# Swaps in a nanobody against a TIGR02450 family Trp-rich protein

The target was a TIGR02450 family Trp-rich protein from an unclassified *Psychrosphaera*, and the binder was a nanobody. Residues are numbered sequentially along each chain as shown, not by an antibody scheme.

Target sequence: MTSNTTIPNKTASIETLSNVNGVGHCQYNAPKNQVSPKALLNSKWTKVHVTNKEKHFLVTSVTFDEWQNVVECKIEAVISNNEYLLDWRELKQADKWRLGWN

Starting nanobody, the first incumbent: QVQLVESGGGLVQAGGSLTLSCVASGRTSILNEMGWFRQAPGKEREFVAAIGTSDGSTNYADSVKGRFTISRDDAKNTVYLQMNSLKPEETAVYYCAASLFRPIRFRESSFHYWGQGTQVTVSS

Modelled complex:
């Protein structure tokens, strides 16, 4: 459930967090990939921290409900052919996934 | 970094029962599946059971269905394998395993973190 978490609004909200209580907050937002549900199928991905030599992945199946929400997303590790169910929103996390086979 | 530590192995008589435990520590929030494999001497490591860390869904090898039960204590990041009606051919090293994703097929290569294993010996 990582990541359709909105980065709330940005600039204006941060201004209201002035140093009143001794806090000039630096809001750290994880880097995000732009991911469209309609572009998921056949998309190519590189895992940033490689485990089990599973570096390159292909989205092989995406299932939508009648409201165009993704209800199932399958990825395949290219070398091992291992298939996994993945919450597609995890692909938005750029510290974990990079678009393309790099 | 994730570490998995098994416990509960030992010697048990055929037909007996044993409970294995696996405690996960470190960055456990990245794990989406936890489970058990076993390896008998001279054989390949084989899947036994797994449980999804978010939804609690379970999967079992056909050879253990109805006799083994996998469960999870979310608060303790601990997975249990209750093994009943044990058979001598189930003598093996049992390994806790965890996956970054939810595998569709439960192959050894689909699991990314492994414990060191605990010996289970079932005497006839």
């Amino acid at each position: 459930m990582t990541s359709n978490t909105t980065i709330p609004n940005k600039t204006a909200s941060i201004e209201t967090l002035s140093n009143v209580n001794g806090v000039g907050h630096c809001q750290y937002n994880a880097p995000k990939n732009q991911v469209s549900p309609k572009a998921l199928l056949n998309s190519k991905w590189t895992k940033v921290h490689v485990t089990n030599k599973e570096k390159h992945f292909l989205v092989t199946s995406v299932t939508f409900d009648e409201w165009q929400n993704v209800v199932e997303c399958k990825i395949e590790a290219v070398i091992s052919n291992n298939e996994y169910l993945l919450d597609w929103r995890e692909l938005k996390q750029a510290d974990k996934w990079r678009l393309g086979w790099n | 970094q994730v570490q998995l530590v098994e416990s509960g192995g030992g010697l048990v008589q055929a037909g007996g029962s044993l409970t294995l435990s696996c405690v996960a520590s470190g960055r456990t929030s990245i794990l989406n599946e936890m489970g058990w494999f076993r390896q008998a001497p001279g054989k390949e490591r084989e899947f036994v059971a797994a449980i999804g860390t978010s939804d609690g869904s379970t999967n079992y090898a056909d050879s253990v269905k109805g006799r083994f039960t996998i469960s999870r204590d979310d608060a303790k990041n601990t997975v249990y394998l209750q093994m009943n009606s044990l058979k001598p051919e189930e003598t093996a090293v049992y390994y806790c395993a965890a996956s970054l994703f939810r595998p569709i097929r439960f192959r050894e290569s689909s699991f990314h973190y492994w414990g060191q294993g605990t010996q289970v010996t079932v005497s006839s």

Every effect reported here rests on how a structure prediction model scored the interface, so structures and outcomes alike were computed, not measured.

## 1. R107F

The first candidate replaced Arg107, in the binder's long third loop (CDR3), with phenylalanine, and it scored far below the starting design in the prediction. The incumbent therefore stayed as it was. Arg107 had formed a hydrogen bond to Asn82, a residue in one of the target's strands. Phe107 made only marginal contact with that same asparagine. A likely reason is polarity: the side chain of Asn82 is an amide that can be satisfied by a hydrogen-bonding partner, and a phenylalanine ring offers no such group.

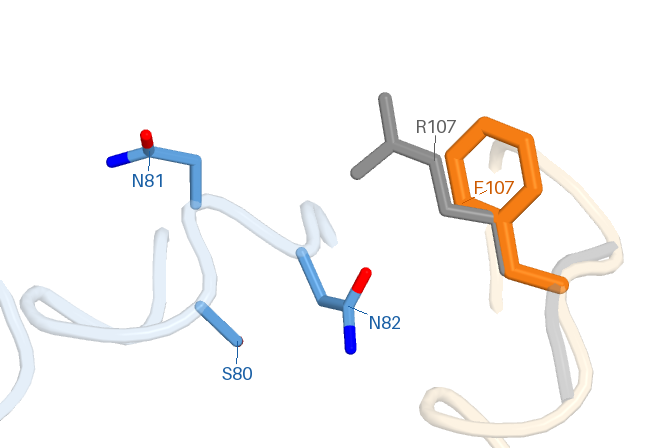
Close-up of R107F near the target's Ser80, Asn81 and Asn82, with the old side chain in gray, the new one in orange and the target's residues in blue. In every panel, a dashed line is a polar contact in that particular model; only those that persist from model to model count as bonds in the text.

## 2. F101Y

F101Y, also in CDR3, came out behind the incumbent in the prediction, by a plain margin, and was not carried forward. Phe101 had rested among five target residues: Lys47, Phe57, Tyr84, Leu86 and Trp97. Tyr101 kept four of them and gained a hydrogen bond to Lys47, but it lost Phe57. Elsewhere in the loop, the binder's His112 lost its contact with the target's Thr51. The swap adds a single hydroxyl to the ring, and the inference is that this polar group sat poorly among mostly nonpolar and aromatic neighbours, at a cost that the new hydrogen bond did not repay.

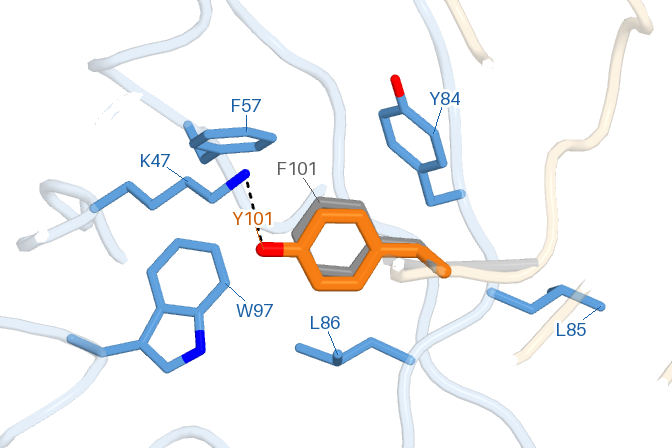
Close-up of F101Y with the target's Lys47, Phe57, Tyr84, Leu85, Leu86 and Trp97.

## 3. H112N

His112 lies near the end of CDR3, and the candidate that turned it into asparagine saw its predicted affinity decrease by a large amount. The incumbent was kept. The histidine had touched Thr51, Asn52 and Tyr84 of the target and had formed a hydrogen bond to Glu54, which sits in the same target loop as Thr51 and Asn52. Asn112 was left with one hydrogen bond, to Thr51. Asparagine is polar too, but it is smaller and has no aromatic ring, which probably explains why it could not cover the same group of residues.

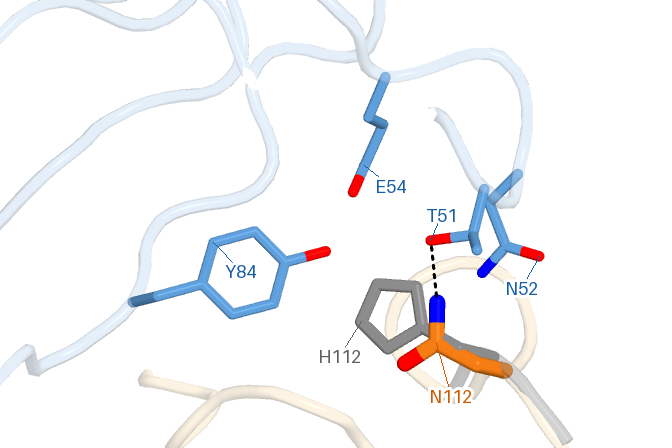
Close-up of H112N with the target's Thr51, Asn52, Glu54 and Tyr84.

## 4. N32K/F101I/P103T

This candidate combined one swap in the first loop (CDR1), N32K, with two in CDR3, F101I and P103T. It scored far below the incumbent, which remained in place. The model put the binder in a different pose. Asn32 had made only a glancing contact with the target's Glu90, and Lys32 had no steady partner at all. Ile101 now lay against Thr63 instead of the cluster around Tyr84 and Trp97, while the side chain of Thr103 formed a hydrogen bond to the backbone of Thr60 and touched Ser61. The drop probably reflects the loss of the original site as a whole. Because the three swaps arrived together, none can be singled out as the cause.

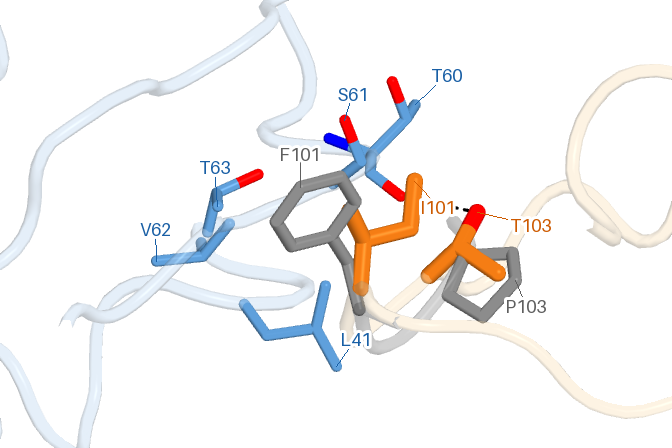
Close-up of F101I and P103T with the target's Leu41, Thr60, Ser61, Val62 and Thr63, the old binder laid onto the new pose.

## 5. I30R

I30R placed a positively charged side chain in CDR1, and the candidate fell far behind the incumbent in the prediction. It was set aside. Ile30 had made no steady contact with the target, and Arg30 made none either. The contacts therefore do not explain the size of the drop. What the result does show is that a residue outside the listed interface could still matter greatly to the predicted score.

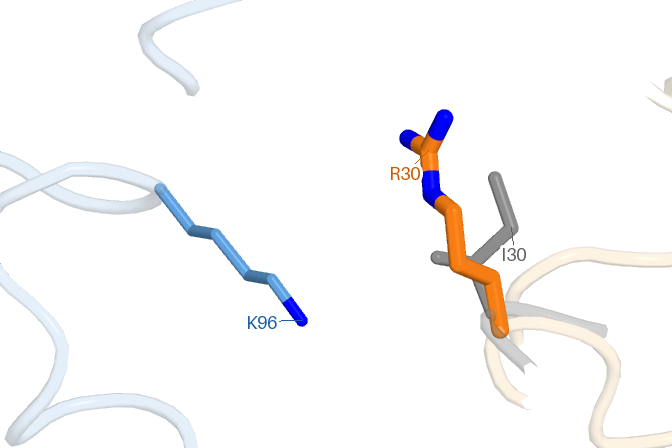
Close-up of I30R with the target's Lys96.

## 6. P103L

With P103L, in the middle of CDR3, the candidate came out ahead in the prediction by a plain margin and became the new incumbent. Pro103 had rested against Tyr84, a strand residue of the target, and Leu103 did the same. The neighbouring Ile104 lost its backbone-to-backbone hydrogen bond with the target's Glu83. Leucine and proline are both nonpolar, so either could plausibly sit against the tyrosine ring, but that accounts for tolerance and not for a gain. The listed contacts leave the improvement unexplained.

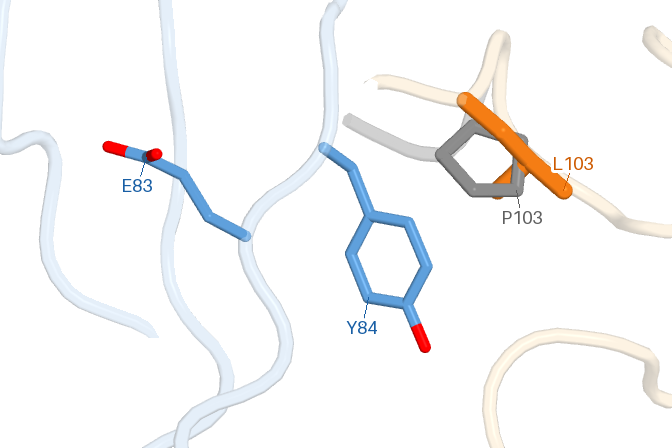
Close-up of P103L with the target's Glu83 and Tyr84.

## 7. L100N/F101M/R105K

Three CDR3 swaps, L100N, F101M and R105K, were made together on the design carrying Leu103. The candidate scored above the incumbent, again by a plain margin, and took its place. Leu100 had touched only Thr51 of the target, whereas Asn100 formed hydrogen bonds to both Lys47 and Thr51. Met101 kept Tyr84 and Trp97 but gave up the contacts that Phe101 had made with Lys47, Phe57 and Leu86. Residue 105 had no steady target contact before or after, and His112 lost its contact with Tyr84.

The likeliest help visible in the contacts was the match between a polar asparagine and two polar target residues. That remains an inference, since nothing here separated the three swaps.

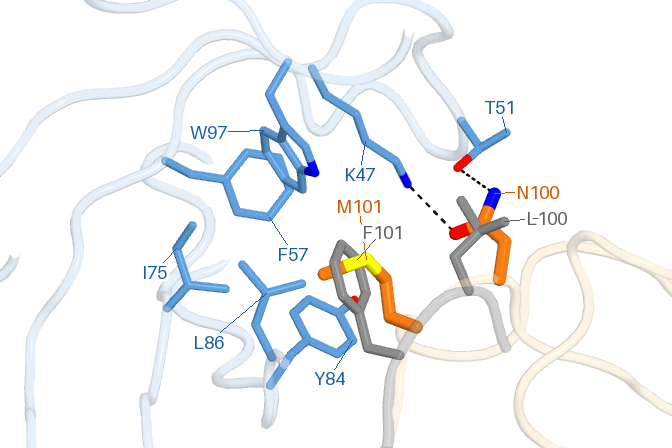
Close-up of L100N and F101M with the target's Lys47, Thr51, Phe57, Ile75, Tyr84, Leu86 and Trp97.

## 8. L103P

L103P restored the original proline at position 103, now alongside Asn100, Met101 and Lys105. Predicted affinity increased plainly, and this candidate became the incumbent. Pro103 touched the target's Tyr84, just as Leu103 had. The changes appeared next to it: Met101 gained contact with Phe57, and Ile104 recovered its backbone-to-backbone hydrogen bond with Glu83.

These additions may have contributed. The hydrogen bond cannot be the whole story, however, because the earlier swap to leucine lost it and still scored higher. The preference at position 103 evidently depended on the residues around it.

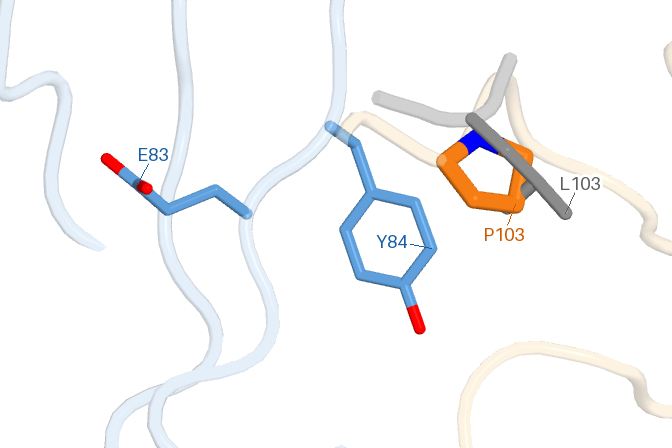
Close-up of L103P with the target's Glu83 and Tyr84.

## 9. P103V

Valine was the next residue placed at position 103, and P103V scored far below the incumbent. Proline was retained. Val103 still lay against the target's Tyr84, and no other contact was recorded as changed. Both side chains are small and nonpolar, so neither polarity nor contact offers an account. The cause stays open, and the result is a reminder that an unchanged contact does not guarantee an unchanged prediction.

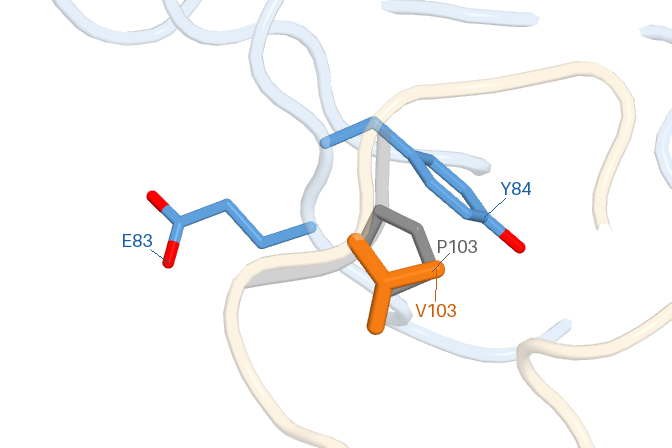
Close-up of P103V with the target's Glu83 and Tyr84.

## 10. P103I/R107S/H112N

P103I, R107S and H112N were introduced together in CDR3, and the candidate landed far behind the incumbent in the prediction. The incumbent was unchanged. Ile103 kept the contact with Tyr84, and Ser107 kept a hydrogen bond to Asn82 of the target. Asn112 exchanged the histidine's contacts with Thr51 and Asn52 for a hydrogen bond to Thr51. Further along the loop, Asn100 lost its hydrogen bonds to Lys47 and Thr51, and Met101 lost Phe57.

The smaller, non-aromatic Asn112 may have hurt here as it appeared to when tried alone on the starting design. The mixture does not show how much each swap contributed.

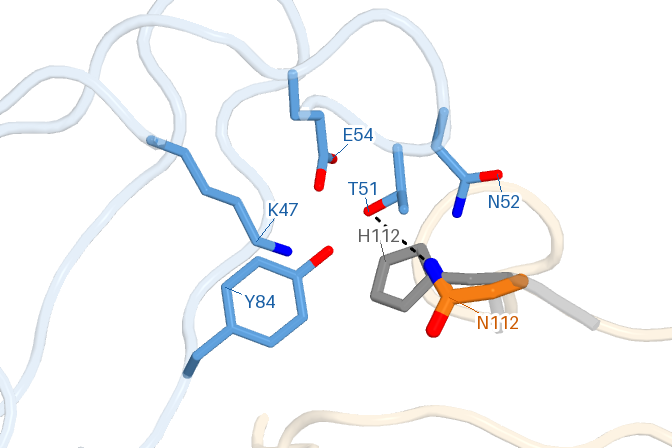
Close-up of H112N with the target's Lys47, Thr51, Asn52, Glu54 and Tyr84.

## 11. P103M

P103M tested a longer nonpolar side chain at the same place, and predicted affinity decreased by a large amount. The candidate was not carried forward. Met103 maintained the contact with the target's Tyr84, but neighbouring contacts fell away: the hydrogen bond from Asn100 to Thr51, the contact between Met101 and Phe57, and the backbone-to-backbone bond between Ile104 and Glu83. These combined losses are consistent with the lower score. They suggest that position 103 influenced the predicted interface through its neighbours as well as through Tyr84.

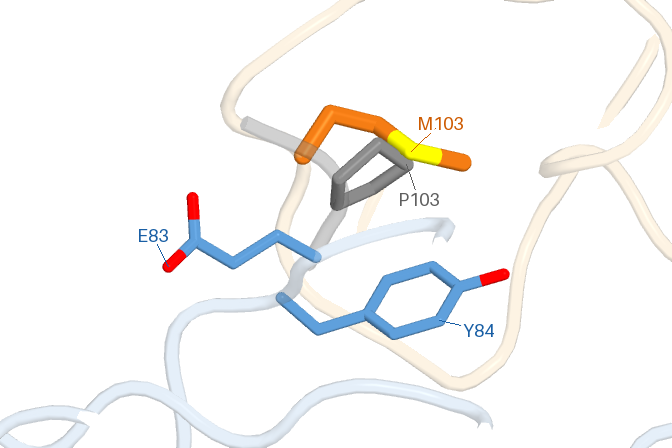
Close-up of P103M with the target's Glu83 and Tyr84.

## 12. R107L/S109G/F111Y

Here R107L, S109G and F111Y were combined in the latter half of CDR3. The candidate scored far below the incumbent, which held its place. Leu107 had only marginal contact with the target's Asn82, where Arg107 had formed a hydrogen bond. Ser109 had bonded to Asn82 through both its side chain and its backbone, and to Asn52 through its backbone; Gly109 kept only the bond to Asn52. Tyr111 preserved the backbone hydrogen bond to Asn52 that Phe111 had made. Lys105 also gained a salt bridge with the target's Glu83.

The probable weakness was the loss of polar partners for Asn82, since neither leucine nor glycine has a side chain able to form a hydrogen bond. The separate shares of the three swaps cannot be told apart.

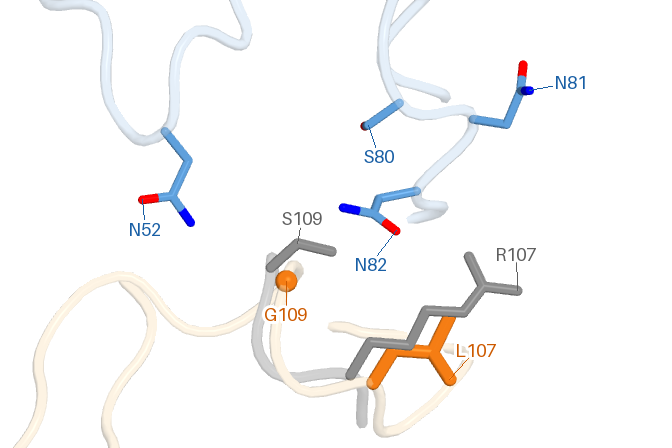
Close-up of R107L and S109G with the target's Asn52, Ser80, Asn81 and Asn82.

## 13. S110Y

Ser110, a small CDR3 residue beside the target's Tyr84, was replaced by tyrosine in S110Y. The candidate came out behind in the prediction, plainly but not drastically, and the incumbent stayed. Tyr110 touched Asn82 as well as Tyr84, so the position itself gained a contact. Its neighbours paid for it: Pro103 lost its contact with Tyr84, and Arg107 lost its hydrogen bond to Asn82. Size is the likely reason, with the bulky ring taking up room that the other two residues had used.

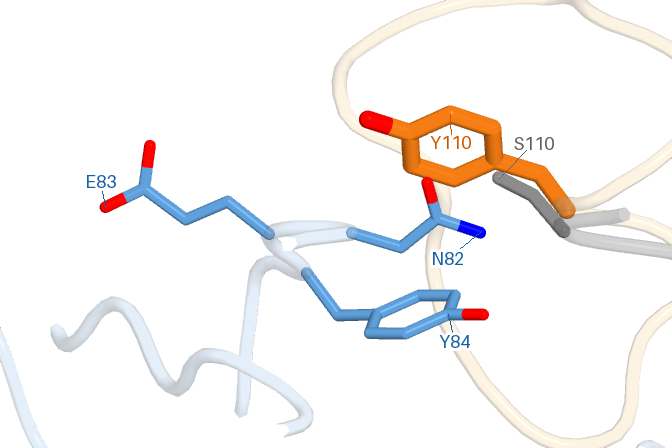
Close-up of S110Y with the target's Asn82, Glu83 and Tyr84.

## 14. F111L

F111L exchanged an aromatic side chain near the end of CDR3 for a smaller, aliphatic one, and the candidate scored level with the incumbent. With no improvement to carry forward, Phe111 was kept. The position's one listed contact, a hydrogen bond from the binder's backbone to Asn52 of the target, was the same before and after. Since the side chain took no part in that bond, it makes sense that one nonpolar residue could stand in for another.

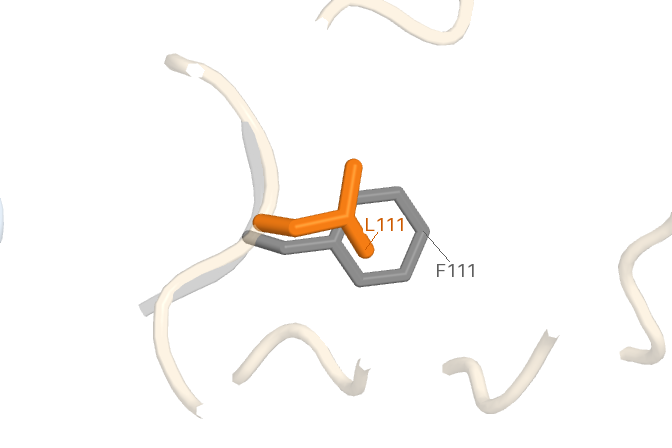
Close-up of F111L, where no target residue is close enough to be drawn.

## 15. N100L/M101F/S109D

This candidate returned two positions to their starting residues, with N100L and M101F, and added S109D. It fell far behind the incumbent in the prediction and was dropped. Leu100 touched Thr51 but lost the asparagine's hydrogen bonds to Lys47 and Thr51. Phe101 regained the full set of Lys47, Phe57, Tyr84, Leu86 and Trp97, and His112 regained Tyr84. Asp109 kept every hydrogen bond that Ser109 had made to Asn52 and Asn82.

More nonpolar contact thus went with a much lower score. The lost polar bonds at position 100 may have mattered, as may the new negative charge at 109, but the joint test cannot decide between them.

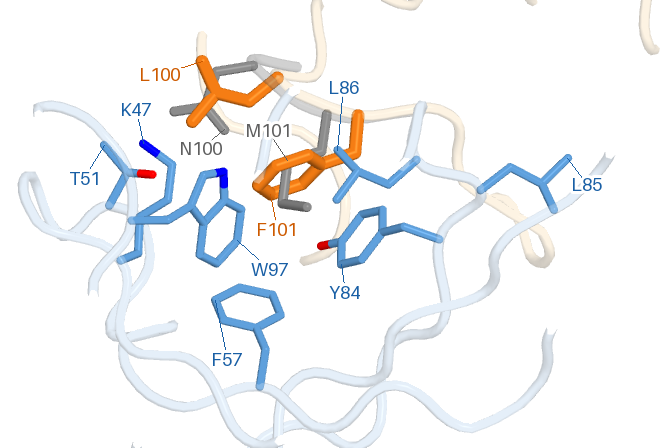
Close-up of N100L and M101F with the target's Lys47, Thr51, Phe57, Tyr84, Leu85, Leu86 and Trp97.

## 16. F111D

F111D put an acidic residue at position 111, and predicted affinity decreased by a large amount. The incumbent kept its phenylalanine. Phe111 had offered the target a backbone hydrogen bond, to Asn52. For the aspartate variant the model gave no placement reliable enough to read contacts from, so the fate of that bond is unknown. Charge is the plausible culprit: leucine, which is nonpolar like phenylalanine, had been tolerated here, whereas aspartate is negatively charged.

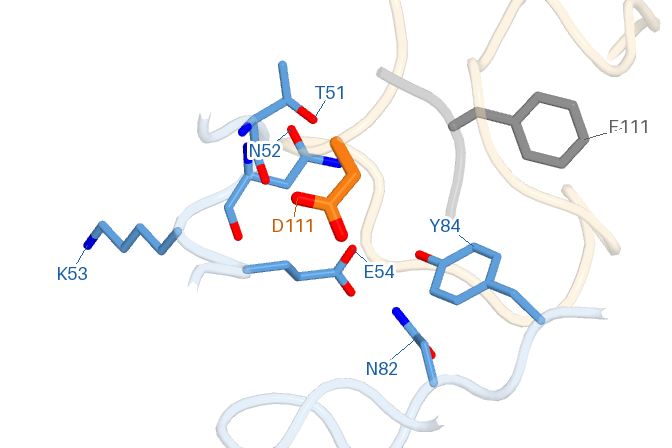
Close-up of F111D with the target's Thr51, Asn52, Lys53, Glu54, Asn82 and Tyr84, the variant laid onto the earlier design's pose.

## 17. S110T

S110T made a modest change at position 110, adding one methyl group, and the candidate matched the incumbent in the prediction. Serine was retained. Thr110 touched the target's Asn82 in addition to Tyr84, while the backbone of the adjacent Ser109 lost its hydrogen bond to Asn82. The small gain and the small loss may have offset each other. Threonine is also close to serine in size and polarity, which fits the lack of any clear effect.

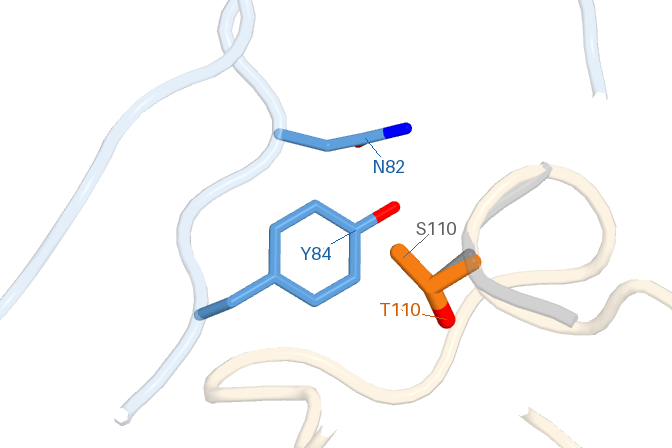
Close-up of S110T with the target's Asn82 and Tyr84.

## 18. R102E

R102E reversed the charge of a CDR3 residue that lies against the target's Leu85, and the score was essentially unmoved. The incumbent was left as it was. Arg102 had formed a backbone-to-backbone hydrogen bond with Leu85 and had also touched that residue, and Glu102 did both. Leucine is uncharged, so it is reasonable that the sign of the charge opposite it made little difference.

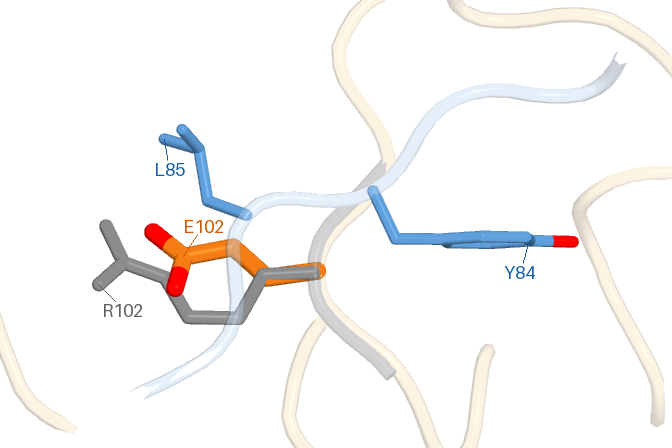
Close-up of R102E with the target's Tyr84 and Leu85.

## 19. S99L/R102W/P103F

S99L, R102W and P103F brought three large nonpolar side chains into CDR3 at once, and the candidate scored far below the incumbent. It was not adopted. In the incumbent, Ser99 had made slight contact with Tyr84 of the target, Arg102 had been bonded to Leu85 through the backbone, and Pro103 had lain against Tyr84. The model did not place the variant reliably enough for its new contacts to be described. Added bulk is a possible reason, because every one of the three new side chains was larger than the one it replaced, but the swaps were not tested separately.

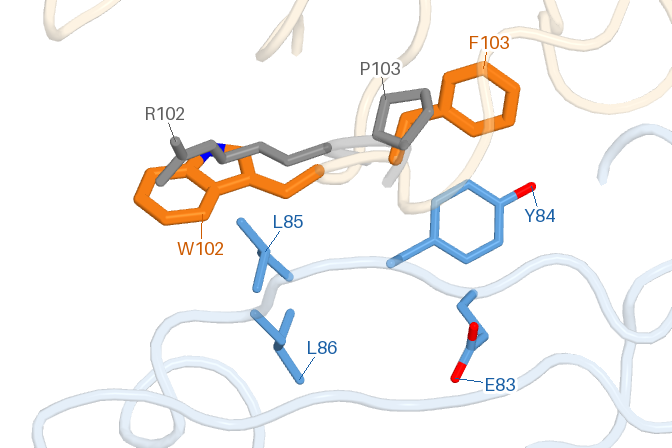
Close-up of R102W and P103F with the target's Glu83, Tyr84, Leu85 and Leu86, the variant laid onto the earlier design's pose.

## The final design

The best design overall was the incumbent established by L103P. It differed from the starting nanobody by L100N/F101M/R105K, with proline back at position 103. It scored far above the start, and its interface was predicted with confidence.

Final nanobody: QVQLVESGGGLVQAGGSLTLSCVASGRTSILNEMGWFRQAPGKEREFVAAIGTSDGSTNYADSVKGRFTISRDDAKNTVYLQMNSLKPEETAVYYCAASNMRPIKFRESSFHYWGQGTQVTVSS

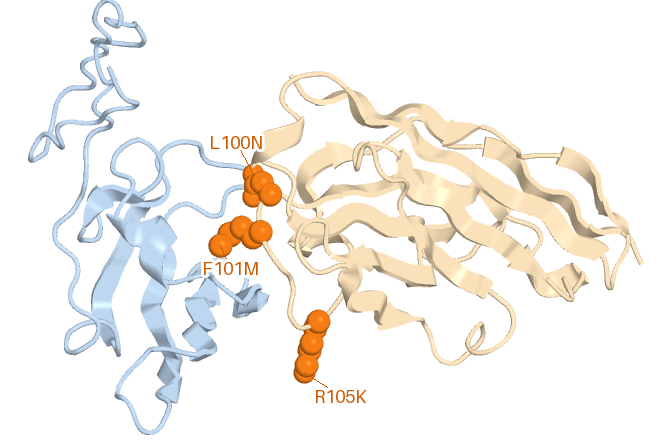
The whole final complex, with the target in pale blue, the binder in pale orange and the side chains that differ from the start shown as orange spheres.

## What this target wants from a binder

The predictions favored a CDR3 that met the target in two ways: nonpolar contact around Tyr84, Phe57 and Trp97, and hydrogen bonds to Asn52 and Asn82.

At position 101 they favored a nonpolar side chain. Methionine served in the final design and phenylalanine in the starting one, while tyrosine scored lower. Asparagine at position 100, bonded to Lys47 and Thr51, belonged to the best design, though its own share was never isolated, nor was that of Lys105.

Proline was favored at position 103 in the final setting. Valine and methionine each scored far lower there, yet leucine had helped in the starting design, so this choice depended on its surroundings. Ile104 was never varied; its contacts with Lys74, Glu83, Tyr84 and Leu85 argue for leaving it alone.

Opposite Asn82, the predictions favored a hydrogen-bonding side chain at position 107, where phenylalanine failed badly. Serine kept that bond, but only within a combination that scored poorly. Ser109 also bonded to Asn82, and its replacements, glycine and aspartate, were tried only in combinations that fell far behind. Position 110 called for something small, with serine and threonine equivalent and tyrosine worse.

Two positions worked largely through the backbone. Arginine and glutamate were interchangeable at 102, and phenylalanine and leucine at 111, but aspartate at 111 was strongly disfavored. Histidine was preferred at 112, where asparagine gave up most of the contacts.

The patterns to avoid were therefore a nonpolar residue in place of Arg107, a bulky one at 110, a charged one at 111, and arginine at position 30, even though that last residue made no steady contact with the target.